Side-chain edits at the interface between an antibody Fv and a cyanobacterial ferredoxin domain

The surface that the binder covers on its target, a (2Fe-2S) ferredoxin domain-containing protein from Cyanobacteriota, consists mostly of loops. It includes a C-terminal stretch rich in proline, aromatic and basic residues, together with an earlier loop and neighbouring strands. Structures and outcomes alike are computed rather than measured, each effect coming from a comparison of predicted interfaces.

Target sequence: MESSRQVLVCQYVNCQSSGSEAVLSAFRANPVAGVEVVASECQGQCSVGPTVRVLPDETWYCRVKPEDVIEIVDHHLWDGKPVERLLHPRFHPKF

Starting Fv: VH: EVQLVQSGAEVKKPGSSVKVSCKASGGTALRSYVSWVRQAPGQGLEWMGVINVNKGLTNYAQKFQGRVTITADESTSTAYMELSSLRSEDTAVYYCARLNIYYSPENMGEYWGQGTLVTVSS VL: NFMLTQPHSVSESPGKTVTISCTRSSGSIEREYAQWYQQRPGSAPTTVIYDHSDRASGVPDRFSGSIDSSSNSASLTISGLKTEDEADYYCQSTDSNVALWVFGGGTKLTVL

Here is the predicted structure of the unmutated complex.
């Protein structure tokens, strides 16, 4: 119950065809204290998948590849610096 | 589920200001981006600006810079759009909208307010 | 700033297929994504397509969206046209670097 953050990796069929199973495995191979990695369902299709969300941060990543996972782990999960190139632009516009 | 309910129609004289409200209900209704979009009679949709409610950050379309102010009050779950120095060309239906990007059961519902007609006439 | 250009109107017969284009003048529609909205007379707009090709809840499968990166454009395709599809359709995209949302000029679809 000490997890304060969740990484949701969409495993809906469309995201799986885009490689989200490998993304899930990459997150699970790189555990971070206080972070729970969760296989999730994503309603409404994942045309921009593989989709990864970080909660409670409310960060939405799109088009995540397995090779991107290390950067998310090191920069976002350890250092608190979201990986900007992977952010969904509609959720994360720069003001 | 979010529902956006706007204030009623207004008739204004040129040179005055109008302030339209947009009240959100359900869930965490006003914890997201709220845009204001207008539509003059017979015309298309025109984006006016946006507020990030949680941070109070705003951005406005260049056309409305200096005349529009978008605010939000989290305690009442209400966003506001104020347009000053009104002209007849500002006669339009004004919508608040969540121009969001995903659908899930908790996000089902209306993403646009019902619209508020503002008529500017002398 | 950028513009989204749509045809002013399109028409087609019931049961046929229509495609509405939306061309982005600068920046990448592929990177910024495209949304499509339907507006019937006297009503607020409703979402049909988001993130290029995802259908909003309750939107029938005959509505589809796509992009073409080489022409920097999005398309809304409606197959099996019904008279109830007669509406104005708007595409929308963003410049996420400056928190800017832009709508296309809108397309009136007539089903004859």
């Amino acid at each position: 119950m000490e997890s304060s953050r969740q990484v949701l990796v969409c495993q809906y069929v469309n995201c799986q065809s885009s490689g989200s199973e490998a993304v899930l495995s990459a997150f699970r191979a790189n555990p971070v204290a206080g972070v729970e990695v969760v296989a999730s369902e994503c309603q409404g299709q994942c045309s921009v998948g593989p989709t990864v969300r970080v909660l409670p941060d409310e960060t939405w990543y799109c088009r995540v590849k397995p090779e991107d996972v290390i950067e998310i782990v090191d920069h976002h999960l350890w250092d608190g610096k979201p990986v900007e190139r992977l952010l969904h632009p509609r959720f994360h516009p720069k003001f | 589920e979010v529902q956006l309910v706007q204030s009623g129609a207004e008739v204004k004289k040129p040179g005055s200001s109008v302030k339209v409200s947009c009240k959100a209900s359900g869930g965490t209704a006003l914890r997201s981006y709220v845009s204001w979009v207008r539509q003059a009679p017979g015309q298309g949709l025109e984006w006016m600006g946006v507020i990030n409610v949680n941070k109070g950050l705003t951005n406005y379309a260049q056309k409305f810079q200096g005349r529009v102010t978008i605010t939000a009050d989290e305690s009442t779950s209400t966003a506001y759009m104020e347009l000053s120095s009104l002209r007849s060309e500002d006669t339009a239906v004004y919508y608040c909208a969540r121009l969001n990007i995903y659908y899930s059961p908790e996000n089902m519902g209306e993403y646009w307010g019902q619209g508020t007609l503002v008529t500017v006439s002398s | 700033n950028f513009m989204l250009t749509q045809p002013h109107s399109v028409s087609e017969s019931p049961g046929k297929t229509v495609t509405i284009s939306c061309t982005r003048s600068s920046g990448s529609i592929e990177r910024e994504y495209a949304q499509w909205y339907q507006q019937r007379p006297g009503s607020a707009p409703t979402t049909v397509i988001y993130d290029h090709s995802d259908r909003a809840s309750g939107v029938p499968d005959r509505f589809s969206g796509s992009i073409d990166s080489s022409s920097n454009s999005a398309s809304l395709t409606i197959s099996g046209l019904k008279t109830e599809d007669e509406a104005d359709y708007y595409c929308q995209s963003t410049d996420s670097n400056v928190a800017l949302w832009v709508f296309g000029g809108g397309t009136k679809l007539t089903v004859l």

Numbering is sequential along each chain and follows no antibody scheme. Binder residues are labelled VH or VL, and unlabelled residues belong to the target. Each variant is made from and compared with the current lead, initially the starting Fv.

For VL p.Ser96Phe, predicted affinity shows a large decline from the current lead. The CDR-L3 serine rests against Pro89 and forms a main-chain hydrogen bond with the backbone of Lys94. With phenylalanine, the binder cannot be placed reliably, so its new contacts are unknown. A bulky ring may hinder the close approach of the two backbones.

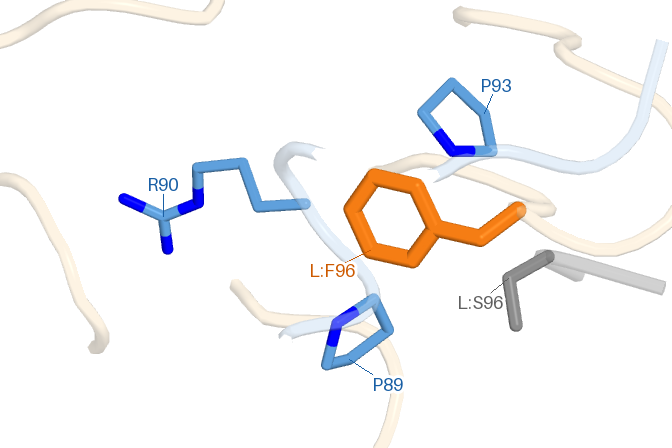
VL p.Ser96Phe near Pro89, Arg90 and Pro93, with the old side chain in gray, the new one in orange and target residues in blue. Dashes in these pictures mark polar contacts in a single prediction; some don't hold up in repeat predictions, and the text doesn't count them.

The sequence containing VH p.Tyr33Arg is predicted to bind much more loosely. In CDR-H1, the tyrosine lies against Pro93 and Phe95 while hydrogen bonding to the backbone of Phe91. No dependable binding geometry emerges for arginine, which can donate hydrogen bonds but probably cannot replace the aromatic face presented to those nonpolar rings.

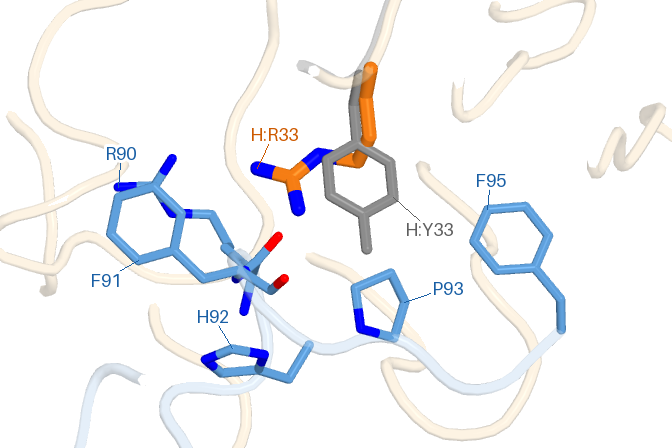
VH p.Tyr33Arg laid onto the earlier design's pose, with target residues Phe91, Pro93 and Phe95.

The binder bearing VL p.Asp51Phe is expected to hold the target far less well than the current lead. This CDR-L2 aspartate hydrogen bonds to His88, forms a salt bridge with Arg90, touches Val48 and bonds to Ser47 through its backbone. The variant's placement is too uncertain to read, but removing a carboxylate from this polar, basic site is a plausible cause.

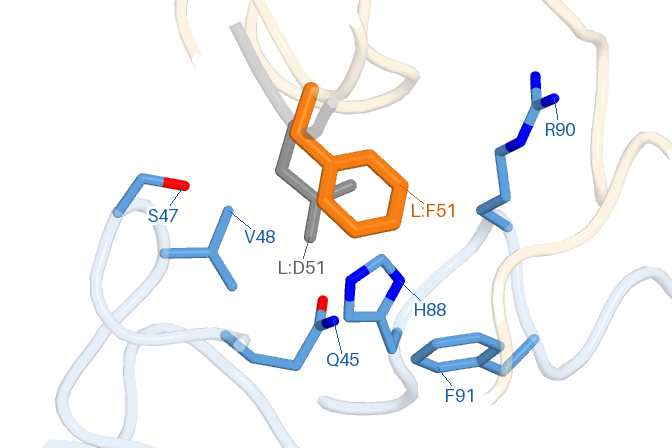
VL p.Asp51Phe among target residues Ser47, Val48, His88 and Arg90.

With VH p.Tyr102Gly, modelled target engagement is comparable to that of the current lead. The CDR-H3 tyrosine leans on Trp60 and Phe91, whereas glycine only grazes Gln45 and Phe91. Elsewhere in the loop, VH Ser104 reaches Trp60 and VH Glu106 forms a salt bridge with Arg53, which may offset the missing ring. The lead is unchanged.

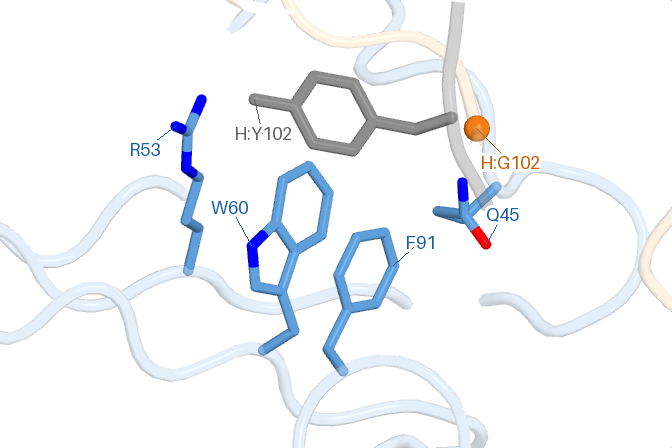
VH p.Tyr102Gly with target residues Gln45, Arg53, Trp60 and Phe91.

Owing to VL p.Thr94Ile, the predicted interaction is reinforced. Threonine at this CDR-L3 position scarcely reaches Arg90, but isoleucine packs against it, plausibly because a larger nonpolar side chain suits the hydrocarbon portion of arginine. The backbones of VH Ile101 and VL His52 gain hydrogen bonds to Gln45 and Ser47 respectively, and VH Tyr103 meets Gln43. VL Asp51 meanwhile gives up its bond to Ser47 and its salt bridge with Arg90. This variant becomes the current lead.

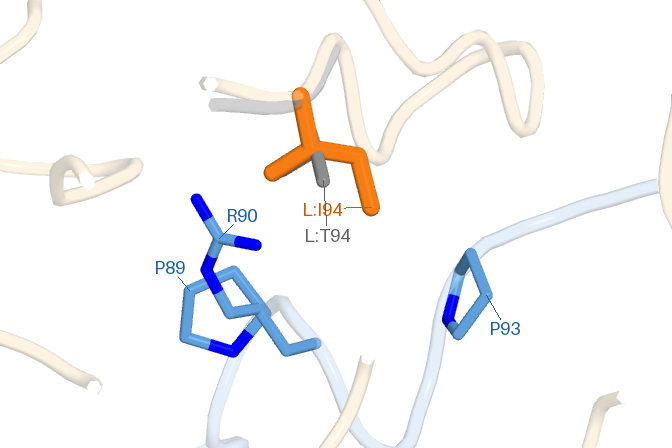
VL p.Thr94Ile beside target residues Pro89, Arg90 and Pro93.

In the VL p.Asp51Tyr variant, computed binding is far weaker than in the current lead. Tyrosine presses against Gln45, His88 and Arg90 but lacks the aspartate's hydrogen bond to His88. VH Met108 gains contact with Gln43, while VL Tyr50 leaves Gly44 and the recently acquired bonds to Gln45 and Ser47 disappear. As with phenylalanine, aromatic bulk appears a poor substitute for the acid.

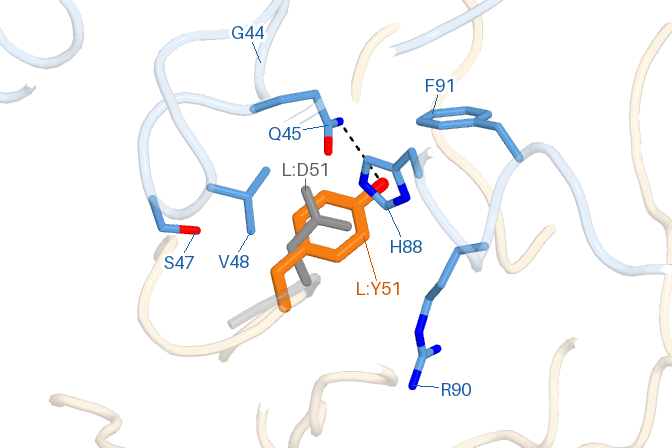
VL p.Asp51Tyr among target residues Gln45, Ser47, His88 and Arg90.

For VH p.Leu30Thr, predicted affinity improves on the current lead. The CDR-H1 leucine has no persistent target contact, and threonine only brushes Glu58. However, the adjacent VH Arg31 gains hydrogen bonds to the backbones of Glu58 and Phe91, and VH Leu99 settles against Arg90. A smaller, polar residue may let the loop sit more favorably beside the acidic Glu58. Contacts lapse between VH Asn59 and Phe95, VH Ile101 and Gln45, and VH Tyr102 and Trp60. The edit is carried forward alongside VL p.Thr94Ile.

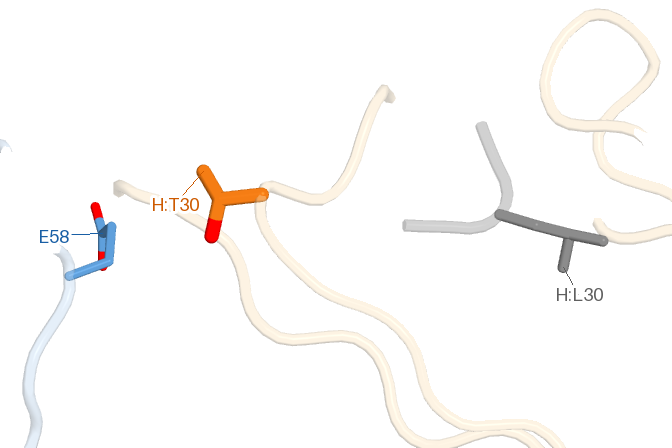
VH p.Leu30Thr near target Glu58, with the old binder laid onto the new pose.

The sequence containing VL p.Asp51Glu is predicted to bind about as tightly as the current lead. Glutamate preserves the hydrogen bond to His88, touches Gln45 and forms a salt bridge with Arg90. Set beside the aromatic replacements, this suggests that a carboxylate able to bond to His88 is what matters, with the salt bridge adding little. The lead keeps aspartate.

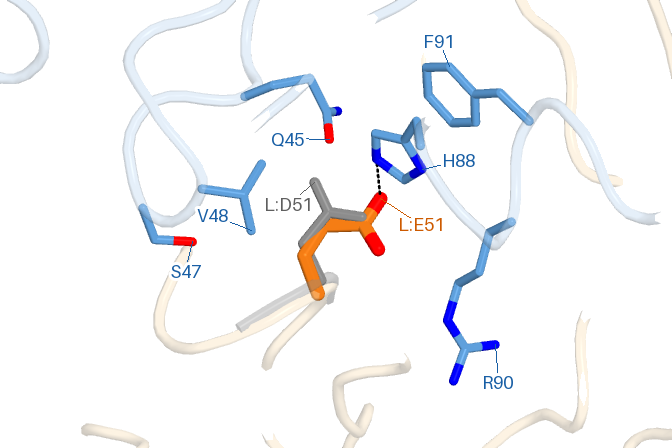
VL p.Asp51Glu with target residues Gln45, His88 and Arg90.

The binder bearing VH p.Pro105Asn is expected to hold the target about as well as the current lead. In CDR-H3, proline's contact with Gln43 gives way to a hydrogen bond between the asparagine and Gly44 backbones. Arg90 gains contacts with VH Met108, VL Tyr50 and VL Asp51 but loses its bond to VL Gln92, and VL Ser53 releases Ser47. These exchanges seem to cancel, and the edit is not retained.

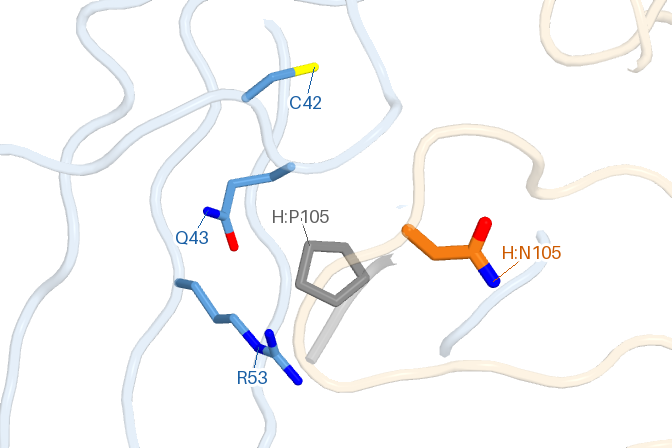
VH p.Pro105Asn near target residues Cys42, Gln43 and Arg53.

With VH p.Tyr103Ile, modelled engagement remains close to that of the current lead. Both residues hydrogen bond to Arg53 through the CDR-H3 backbone, an interaction that needs no particular side chain. The tyrosine's contact with Leu55 is lost and appears dispensable. The lead stays as it is.

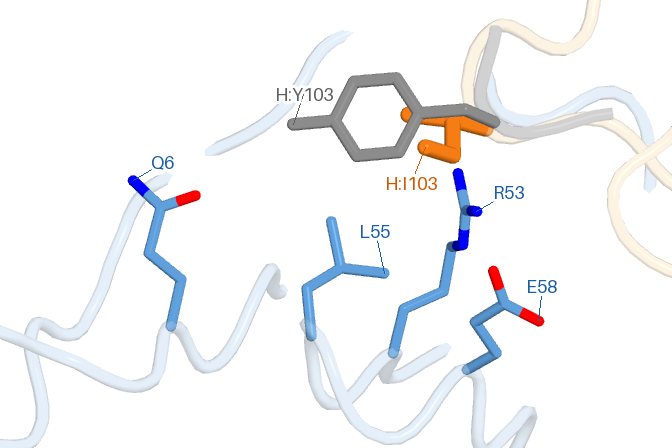
VH p.Tyr103Ile beside target residues Arg53, Leu55 and Glu58.

Owing to VH p.Leu57Phe, the predicted interaction is severely undermined. Either residue at this CDR-H2 position touches Phe95, but with phenylalanine the binder shifts on the target. VH Arg31 loses its bond to the Phe91 backbone, and VH Leu99 parts from Arg90 and Phe91. The rigid ring may be accommodated only at the expense of contacts farther away.

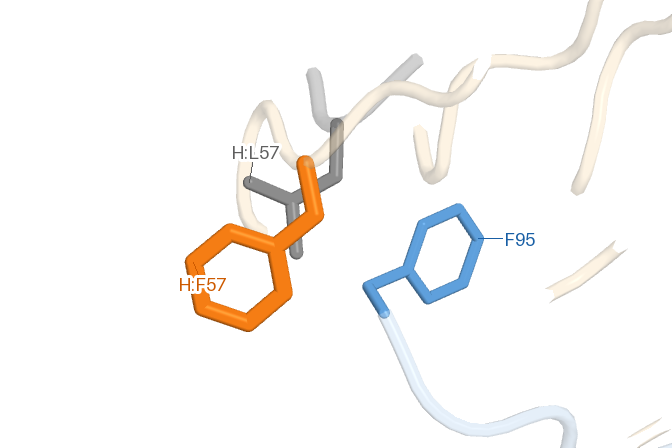
VH p.Leu57Phe next to target Phe95.

In the VL p.Trp101Tyr variant, computed binding is much weaker than in the current lead. The CDR-L3 tryptophan rests on Pro93, whereas the smaller tyrosine makes only glancing contact with Pro93 and Arg90. VH Leu99 trades its packing against Arg90 for a backbone hydrogen bond, and VH Asn100 also engages that residue, but VH Arg31 loses its bonds to Glu58 and Phe91. The broad indole is probably needed to seat the proline.

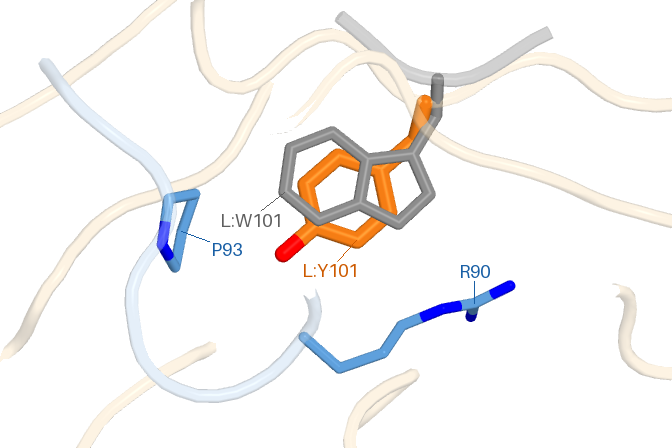
VL p.Trp101Tyr with target residues Arg90 and Pro93.

For VH p.Leu57Lys, predicted affinity shows no clear departure from the current lead. Lysine keeps the contact with Phe95, presumably through its methylene groups, although VH Leu99 comes away from Arg90. The position thus seems to accept a flexible aliphatic chain, even one with a charged tip, more readily than a ring. Leucine stays.

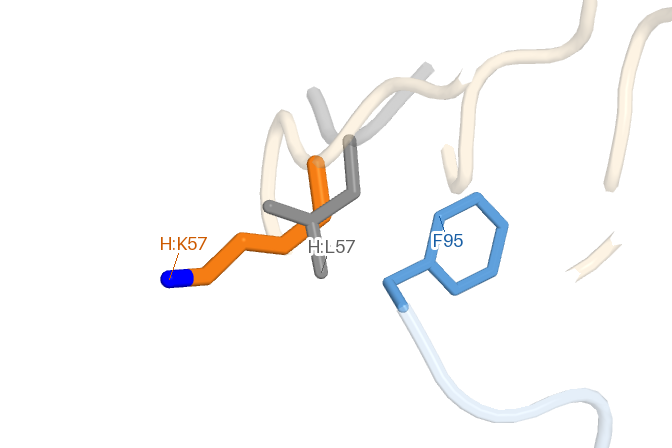
VH p.Leu57Lys next to target Phe95.

The sequence containing VH p.Tyr102Gly, now combined with VL Ile94 and VH Thr30, is predicted to bind more tightly than the current lead. Here the tyrosine has already left Trp60 and merely skims Arg53, and glycine lies just within reach of Arg53 and Glu58. VH Leu99 loses contact with Arg90, as does VH Tyr103 with Leu55, so the contacts do not explain the gain. Removing a ring that no longer packs may free the loop, whereas in the starting Fv the same removal cost direct packing. The edit joins the lead.

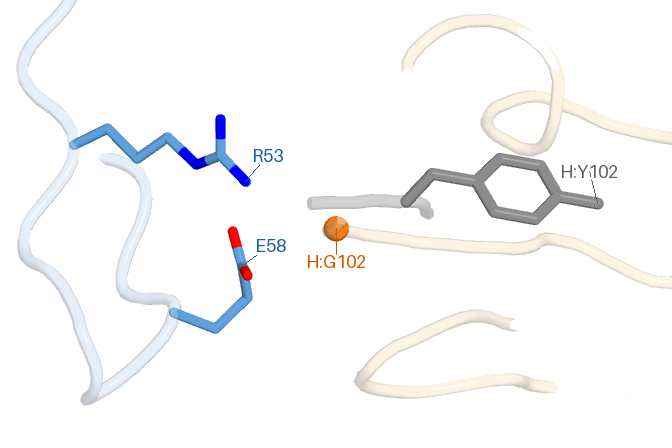
VH p.Tyr102Gly near target residues Arg53 and Glu58.

The binder bearing VL p.Ser96Tyr is expected to hold the target less well than the current lead. Tyrosine maintains both the contact with Pro89 and the backbone bond with Lys94, leaving no obvious cause for the decline. Together with the larger loss for phenylalanine, albeit in an earlier background, it suggests a preference for a small residue.

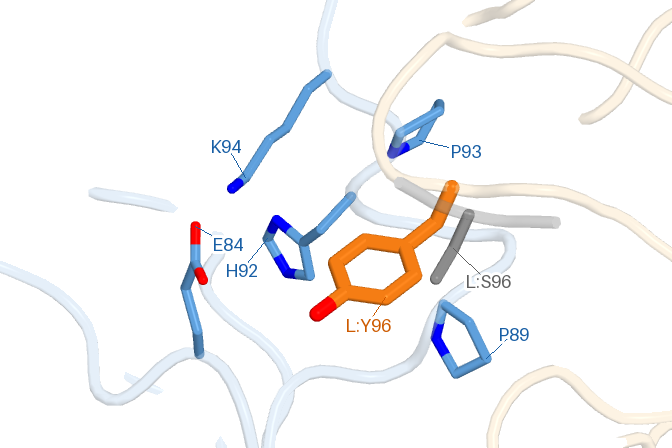
VL p.Ser96Tyr among target residues Pro89, His92, Pro93 and Lys94.

With VH p.Val50Phe, modelled engagement is greatly reduced relative to the current lead. The CDR-H2 valine touches Phe95, while phenylalanine extends to Pro93 as well, and VL Trp101 loses its own contact with that proline. The added ring probably intrudes on space that the tryptophan fills more effectively.

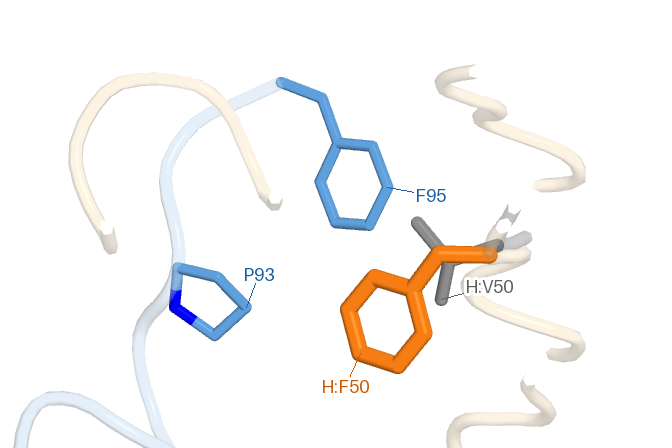
VH p.Val50Phe with target residues Pro93 and Phe95.

The best design overall combines VL p.Thr94Ile, VH p.Leu30Thr and VH p.Tyr102Gly. It is predicted to bind far better than the starting Fv, and its interface is modelled with confidence.

Final Fv: VH: EVQLVQSGAEVKKPGSSVKVSCKASGGTATRSYVSWVRQAPGQGLEWMGVINVNKGLTNYAQKFQGRVTITADESTSTAYMELSSLRSEDTAVYYCARLNIGYSPENMGEYWGQGTLVTVSS VL: NFMLTQPHSVSESPGKTVTISCTRSSGSIEREYAQWYQQRPGSAPTTVIYDHSDRASGVPDRFSGSIDSSSNSASLTISGLKTEDEADYYCQSIDSNVALWVFGGGTKLTVL

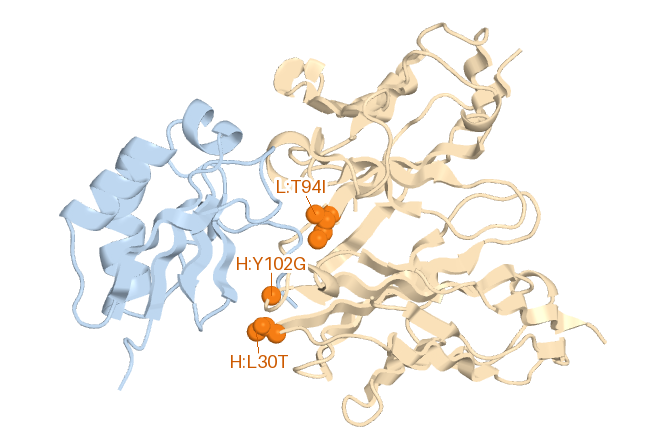
The whole final complex, with the target in pale blue, the binder in pale orange and side chains that differ from the start as orange spheres.

The predictions favor a binder fitted closely around the target's C-terminal stretch, from His88 to Phe95. Pro93 and Phe95 are best served by the aromatic faces of VH Tyr33 and VL Trp101, flanked by a compact VH Val50 and a non-aromatic chain such as leucine or lysine at VH position 57. His88 calls for an acid at VL position 51, Arg90 suits the nonpolar VL Ile94, and a small serine is preferred at VL position 96, where the backbone pairs with Lys94.

Toward the strands, the predictions favor a small polar residue at VH position 30, where threonine hydrogen bonds to Glu58 in the final model and neighbouring VH Arg31 bonds to the target backbone. In that setting glycine is preferred at VH position 102, with VH Ile101 and VH Met108 covering Trp60 and Phe91, while VH positions 103 and 105 tolerate the replacements tried. The edits to avoid, on these predictions, are those that replace VH Tyr33 with arginine, shrink VL Trp101, or introduce aromatic rings at VH positions 50 and 57 or VL positions 51 and 96.